# Side-chain preferences of a minibinder against a bacterial Sel1 repeat family protein

A helical tryptophan, set beside a leucine and a tyrosine, is the most distinctive residue of this site on the target, a bacterial Sel1 repeat family protein. A 77-residue minibinder meets the site mainly through its first and third helices. Every structure described here, and every gain, loss or lack of change, is estimated by computation rather than measured.

Target sequence: MVSQNTNRSISRAQYNLGAMYYNGQGVPQNFIKTHMWYKLAAAQGYKSAVKSRDLVAAKMAPQQMAEAQRLASEWKPNKR

Starting binder: MSSSDEEVIRRLRRQAKNAKDALSEVLEEQGQDELARLMDRAFEEGAGSTKDARELRRVLTRFIKFLEAVVESEAED

Co-folded model of the target and the binder:
Amino acid sequence: MVSQNTNRSISRAQYNLGAMYYNGQGVPQNFIKTHMWYKLAAAQGYKSAVKSRDLVAAKMAPQQMAEAQRLASEWKPNKR
Amino acid sequence: MSSSDEEVIRRLRRQAKNAKDALSEVLEEQGQDELARLMDRAFEEGAGSTKDARELRRVLTRFIKFLEAVVESEAED
Repeated sequence: MVSQNTNRSISRAQYNLGAMYYNGQGVPQNFIKTHMWYKLAAAQGYKSAVKSRDLVAAKMAPQQMAEAQRLASEWKPNKR
Repeated sequence: MSSSDEEVIRRLRRQAKNAKDALSEVLEEQGQDELARLMDRAFEEGAGSTKDARELRRVLTRFIKFLEAVVESEAED
């Protein structure tokens, strides 16, 4: 039986990656990647990521939002 | 070393530990307990007592990049 916690560590990790890019922790600050990682975490059911995604979106210029959306659409976890 | 330098070192070590903990948690949930224990050892040996902020930043970055790779590998399948 697969534990419900198996996917929670992934969504929590995606949220943590977003926060690291948001704060520039060990990587250069990057709101585009922040938004992408928070969006992925939210899609996995990590509820805190929804508000954090919207919060960072409010800090982004329209061009940054378009790039974040383009990167998310090009990110292919199940291409083949 | 000044007290503000000590604060920077303490902050970087905490950040590196948090990144390592997140990585170990994913590895353990994937059944890779030996690799998770290796990450714990790598943290203690590389970041546990060092007073070199540059080295701490390198350790932090390596754990973040490894976490990113593991999360992307899971999602690629």

(1) The first variant, A22L with E29D, ranks better than the starting design. In binder helix 1, alanine 22 only grazes target N16, whereas leucine rests against both R12 and N16. The shorter aspartate keeps the hydrogen bond to target S9 but gives up the packing there. Leucine's added surface plausibly supplies the gain, although neither edit is tested alone. Both pass into the current lead.

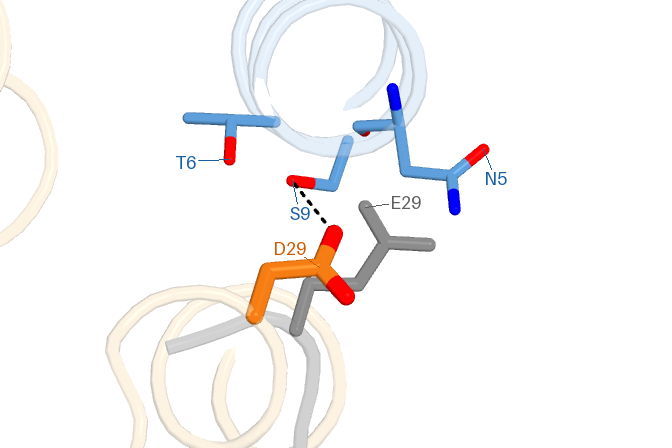
E29D beside target N5, T6 and S9, with the old side chain in gray, the new in orange and target residues in blue. In every panel, a dashed line is a polar contact in that particular model; the text counts only contacts that most of the models share.

(2) V26L, D29S, I64Q and E72V together rank far lower than the current lead. No reliable pose emerges, so only the former contacts offer clues. Binder V26 lies against target S9 and I10, and binder I64, in helix 3, covers target M20, G26 and V27. A polar glutamine may suit that largely nonpolar patch poorly, but the other edits could share the blame.

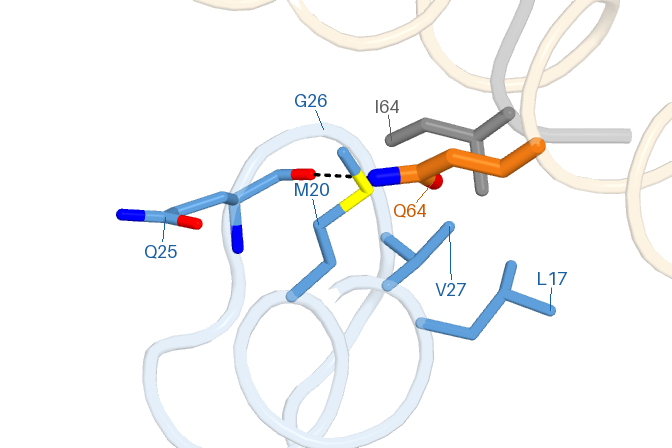
I64Q with target M20, G26 and V27.

(3) For L22Q, V26I, L60Q and L67M, the predicted effect is strongly negative. Binder Q22 hydrogen-bonds to target N16 but leaves R12, while binder Q60 bonds to the backbone of target Q25 and G26. Isoleucine 26 exchanges target S9 and I10 for A13, and methionine 67 retains target A13 and L17. The new hydrogen bonds perhaps fail to repay the lost packing and the cost of removing water from the amides.

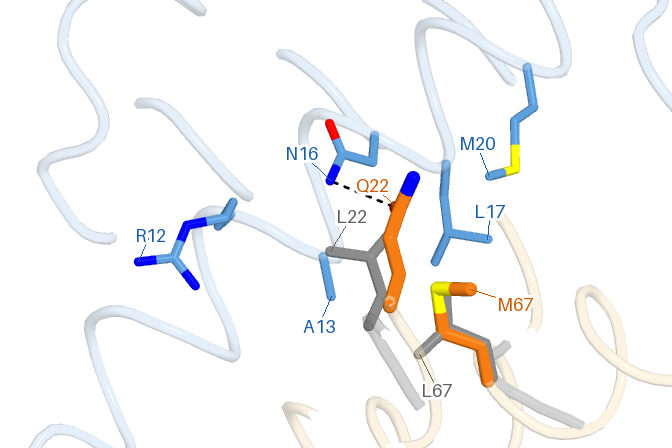
L22Q and L67M with target R12, A13, N16 and L17.

(4) Computed binding goes down sharply with Q15L, I64L and E68Y, and the binder cannot be placed with confidence. In the current lead, E68 lies across target L17, Y21 and W37 and hydrogen-bonds to both aromatic residues. Tyrosine is bulkier and may be unable to reproduce that arrangement, though the altered branching at binder position 64 could also matter.

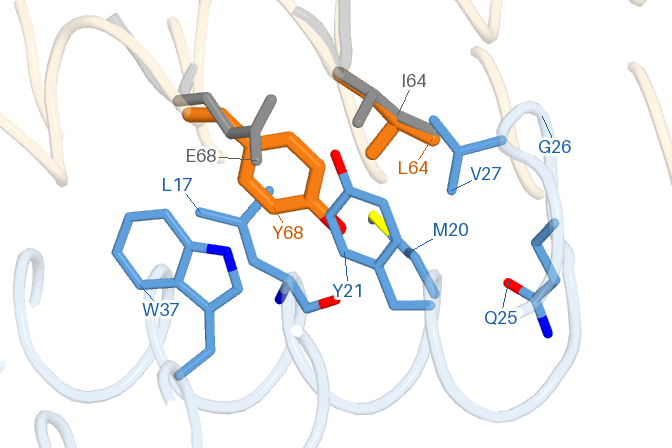
E68Y and I64L, laid onto the earlier design's pose, near target L17, M20, Y21 and W37.

(5) The variant carrying L22S, L60I, E72D and E76Q ranks worse. Serine 22 hydrogen-bonds to target N16 but forfeits leucine's packing against R12 and N16. Binder I60 and D72 preserve contact with target G26 and W75 respectively, and binder position 76 stays peripheral. As in variant 3, a polar residue at 22 accompanies a decline, suggesting that nonpolar bulk serves better there.

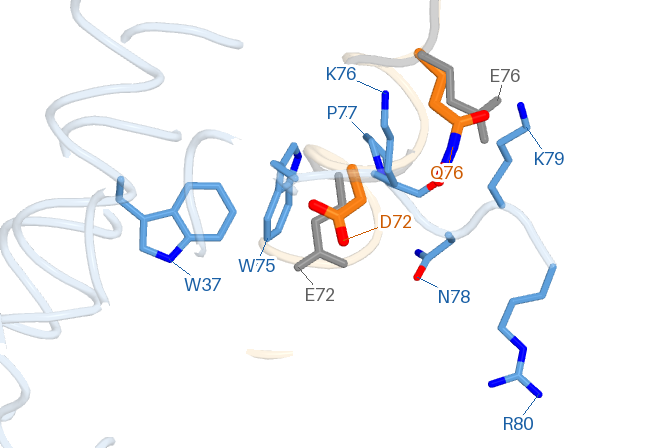
E76Q and E72D with target W75, P77, N78 and K79.

(6) A19L combined with T61N is predicted to weaken binding. Binder A19 brushes target M20, yet the larger leucine finds no lasting partner. Asparagine 61 keeps threonine's hydrogen bond to the backbone of target G26. These small differences do not explain the decline.

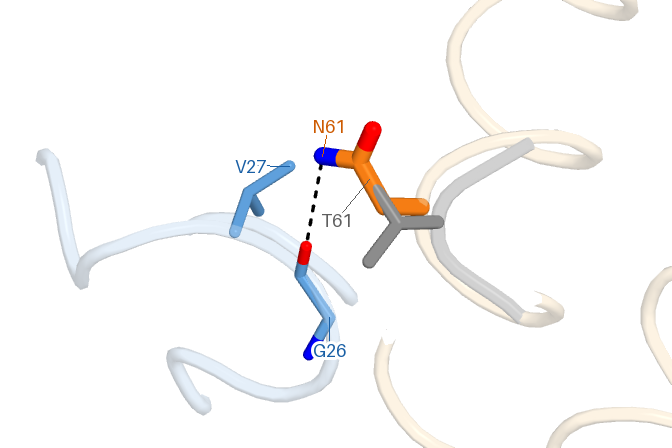
T61N beside target G26 and V27.

(7) Q15E, A69E and A75L leave the ranking essentially unchanged. Glutamate 15 adds a hydrogen bond to target Q25, and binder position 69 remains out of contact. In the binder's tail, leucine 75 loses alanine's contact with target W75, which binder V71 now touches. The changes may cancel or may each matter little, and none is retained.

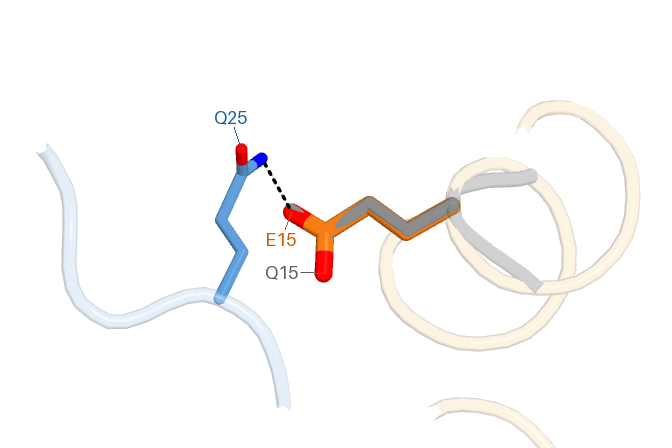
Q15E beside target Q25.

(8) With E25L and K65F, the design ranks far worse and has no dependable pose. Leucine cannot form the salt bridge that binder E25 makes with target R12. Phenylalanine removes a like charge near target K33, which might otherwise seem helpful. Exchanging charged residues for hydrophobic ones may be unsuitable here, but the responsible position is unresolved.

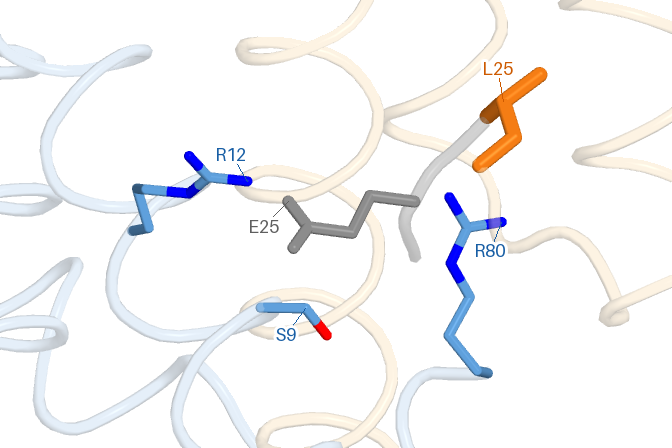
E25L, laid onto the earlier design's pose, near target S9 and R12.

(9) Computed binding goes up with E25N, E74Y and E76L. Tyrosine 74, late in helix 3, keeps target I10 and extends to T6, while leucine 76 settles against target P77, which glutamate scarcely reached. This added packing may account for the gain. Asparagine 25 gives up the salt bridge to target R12, so that bridge appears dispensable, and its loss alone is unlikely to explain variant 8. All three edits enter the current lead.

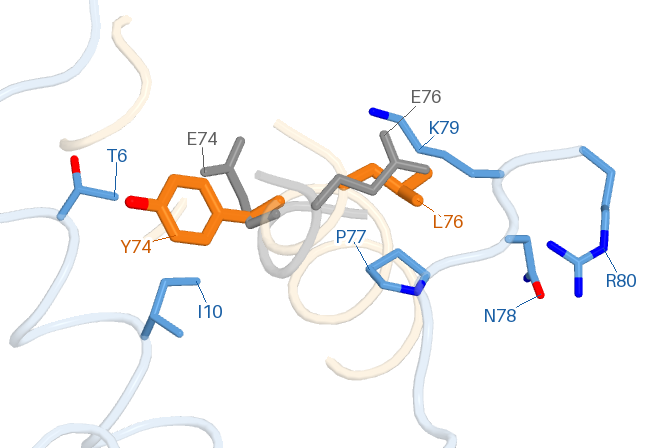
E74Y and E76L with target T6, I10 and P77.

(10) S24V, N25D, E72R and S73E are together predicted to strengthen binding. Where glutamate 72 rested on target W37 and W75, arginine runs along the target's terminal loop from W75 to N78, hydrogen-bonding to the K76 backbone and to N78, with which it also pairs backbone to backbone. Binder E73 adds its own hydrogen bond to target N78. Binder positions 24 and 25 make little or no contact, so engagement of the loop is the likeliest explanation. This variant becomes the current lead.

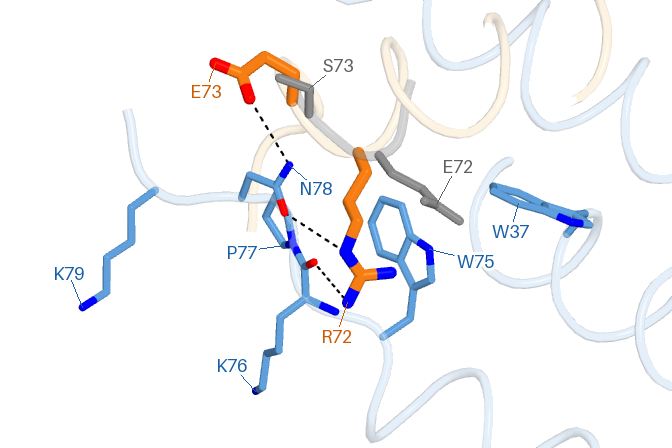
E72R and S73E with target W37, W75, K76, P77 and N78.

(11) The predicted effect of Q15S, V26N, E73W and A75E is large and negative. The pose becomes uncertain, leaving the new contacts unknown. Tryptophan removes the carboxylate that bonded to target N78, glutamate puts charge where alanine met target W75 and P77, and asparagine replaces a valine beside target I10. Any of these mismatches could contribute.

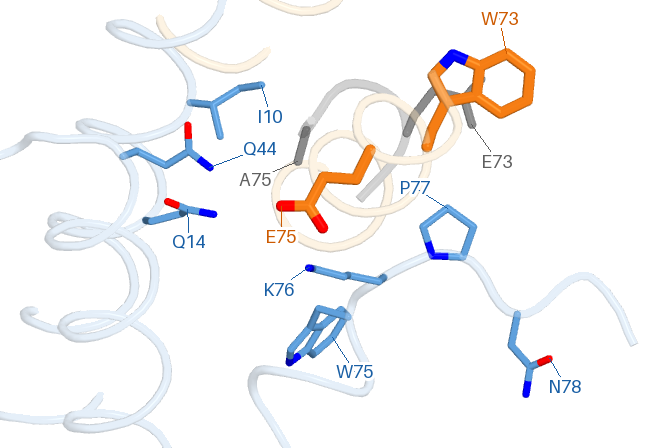
A75E and E73W with target W75, P77 and N78.

(12) Q15E with I64V ranks about level with the current lead and is not carried forward. Glutamate again hydrogen-bonds to target Q25 without evident benefit. The smaller valine holds target M20 but no longer reaches G26 or V27, while binder L60 and E68 gain packing on target Q25 and Y21 respectively. Binder position 64 thus seems to tolerate a smaller side chain that remains nonpolar and beta-branched.

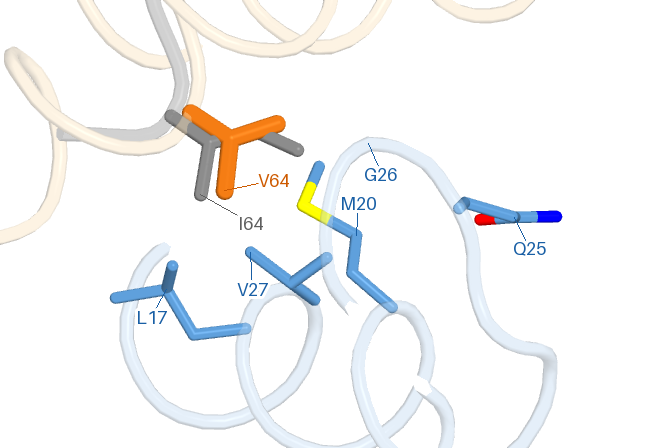
I64V with target M20, G26 and V27.

(13) Computed binding holds roughly steady after K17A and D77Q. Binder position 17 has no stable partner in either form. Glutamine 77 leaves target P77 and merely skims R80, and binder R72 loses a hydrogen bond to target N78. Those particular contacts appear to matter little, and the current lead stands.

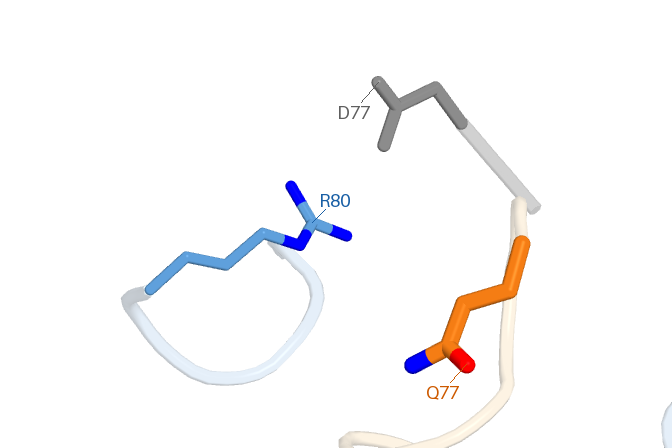
D77Q near target R80, with the old binder laid onto the new pose.

(14) The combination of I64T, E68Q, Y74E and L76E ranks far lower. No trustworthy pose is available to interpret. Threonine resembles the tolerated valine in shape but brings a hydroxyl toward target M20, and glutamine removes the charge from the group that bonded to target Y21. The two glutamates also reverse edits adopted in variant 9, so the cause cannot be isolated.

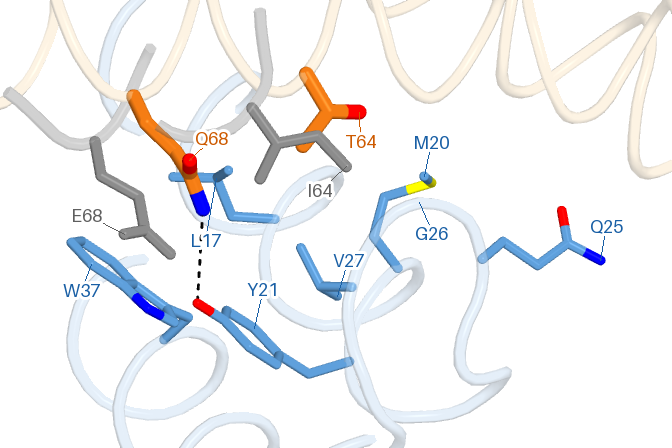
I64T and E68Q with target L17, M20, Y21 and W37.

(15) Q15Y, L60Y and R72M are predicted to weaken binding greatly. Methionine 72 lies against target M36, W37 and W75, abandoning arginine's hydrogen bonds to the terminal loop. Both tyrosines contact target Q25, but the binder shifts: its L22 leaves target R12, and its T61 and I64 lose their hold on target G26. Crowding by the rings and release of the loop are both plausible causes.

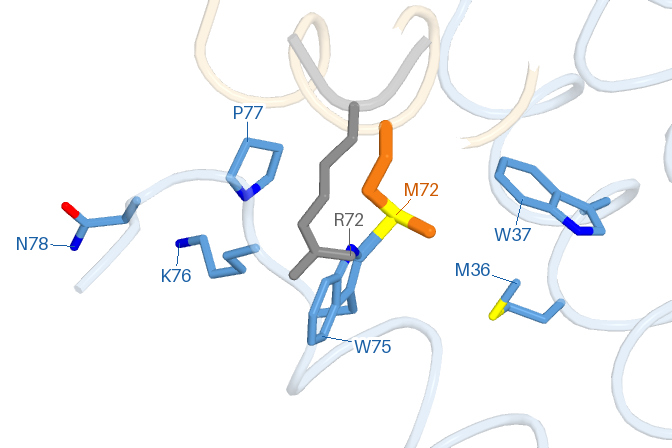
R72M with target M36, W37 and W75 through N78.

(16) The design bearing N18Q, R72E, E73S and A75L ranks lower. Glutamate 72 falls back onto target W37, serine 73 loses target N78, and leucine 75 leaves target W75 and P77. Binder Q18 gains a hydrogen bond to target N16, and binder E68 gains a salt bridge to target K33 and a hydrogen bond to W37. These apparently do not compensate, which supports a role for the terminal loop.

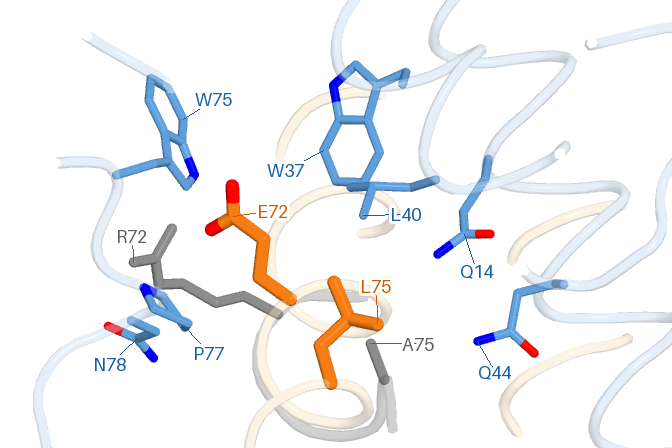
R72E and A75L with target W37, Q44, W75, P77 and N78.

The best design overall is variant 10, which ranks far better than the start. It carries A22L, S24V, E25D, E29D, E72R, S73E, E74Y and E76L, and its interface is predicted with confidence.

Final binder: MSSSDEEVIRRLRRQAKNAKDLLVDVLEDQGQDELARLMDRAFEEGAGSTKDARELRRVLTRFIKFLEAVVREYALD

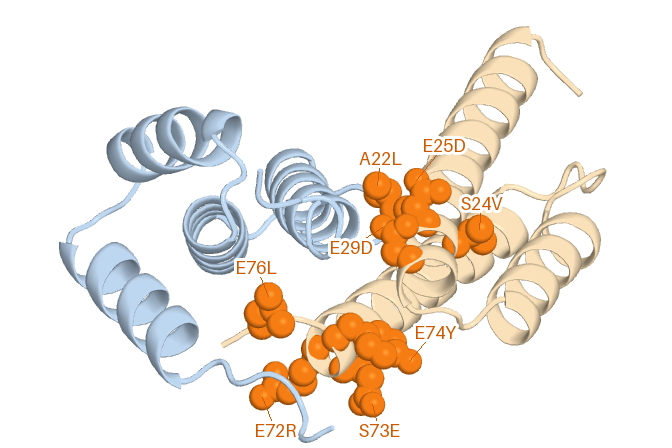
The final complex, with the target in pale blue, the binder in pale orange and side chains that differ from the start as orange spheres.

The predictions favor a largely nonpolar face on binder helix 3: isoleucine or valine at 64 against target M20, leucine at 67 against target A13 and L17, and valine at 71 against target W37. Alongside, the favored designs keep glutamate at 68 bonded to target Y21, with leucine at 60 and threonine at 61 beside target G26. On helix 1 they place leucine at 22 over target R12 and N16, valine at 26 against target S9 and I10, and aspartate at 29 bonded to S9. Arginine at 72 and glutamate at 73 engage the target's terminal loop, and tyrosine at 74 and leucine at 76 accompany a further gain.

Because the edits come in groups, these preferences remain inferences. The predictions disfavor variants that put polar residues at binder positions 22, 26 or 64, replace binder E68 or R72, or bring large rings against target Q25 and G26. An extra hydrogen bond shows no predicted benefit where it comes at the cost of established nonpolar packing.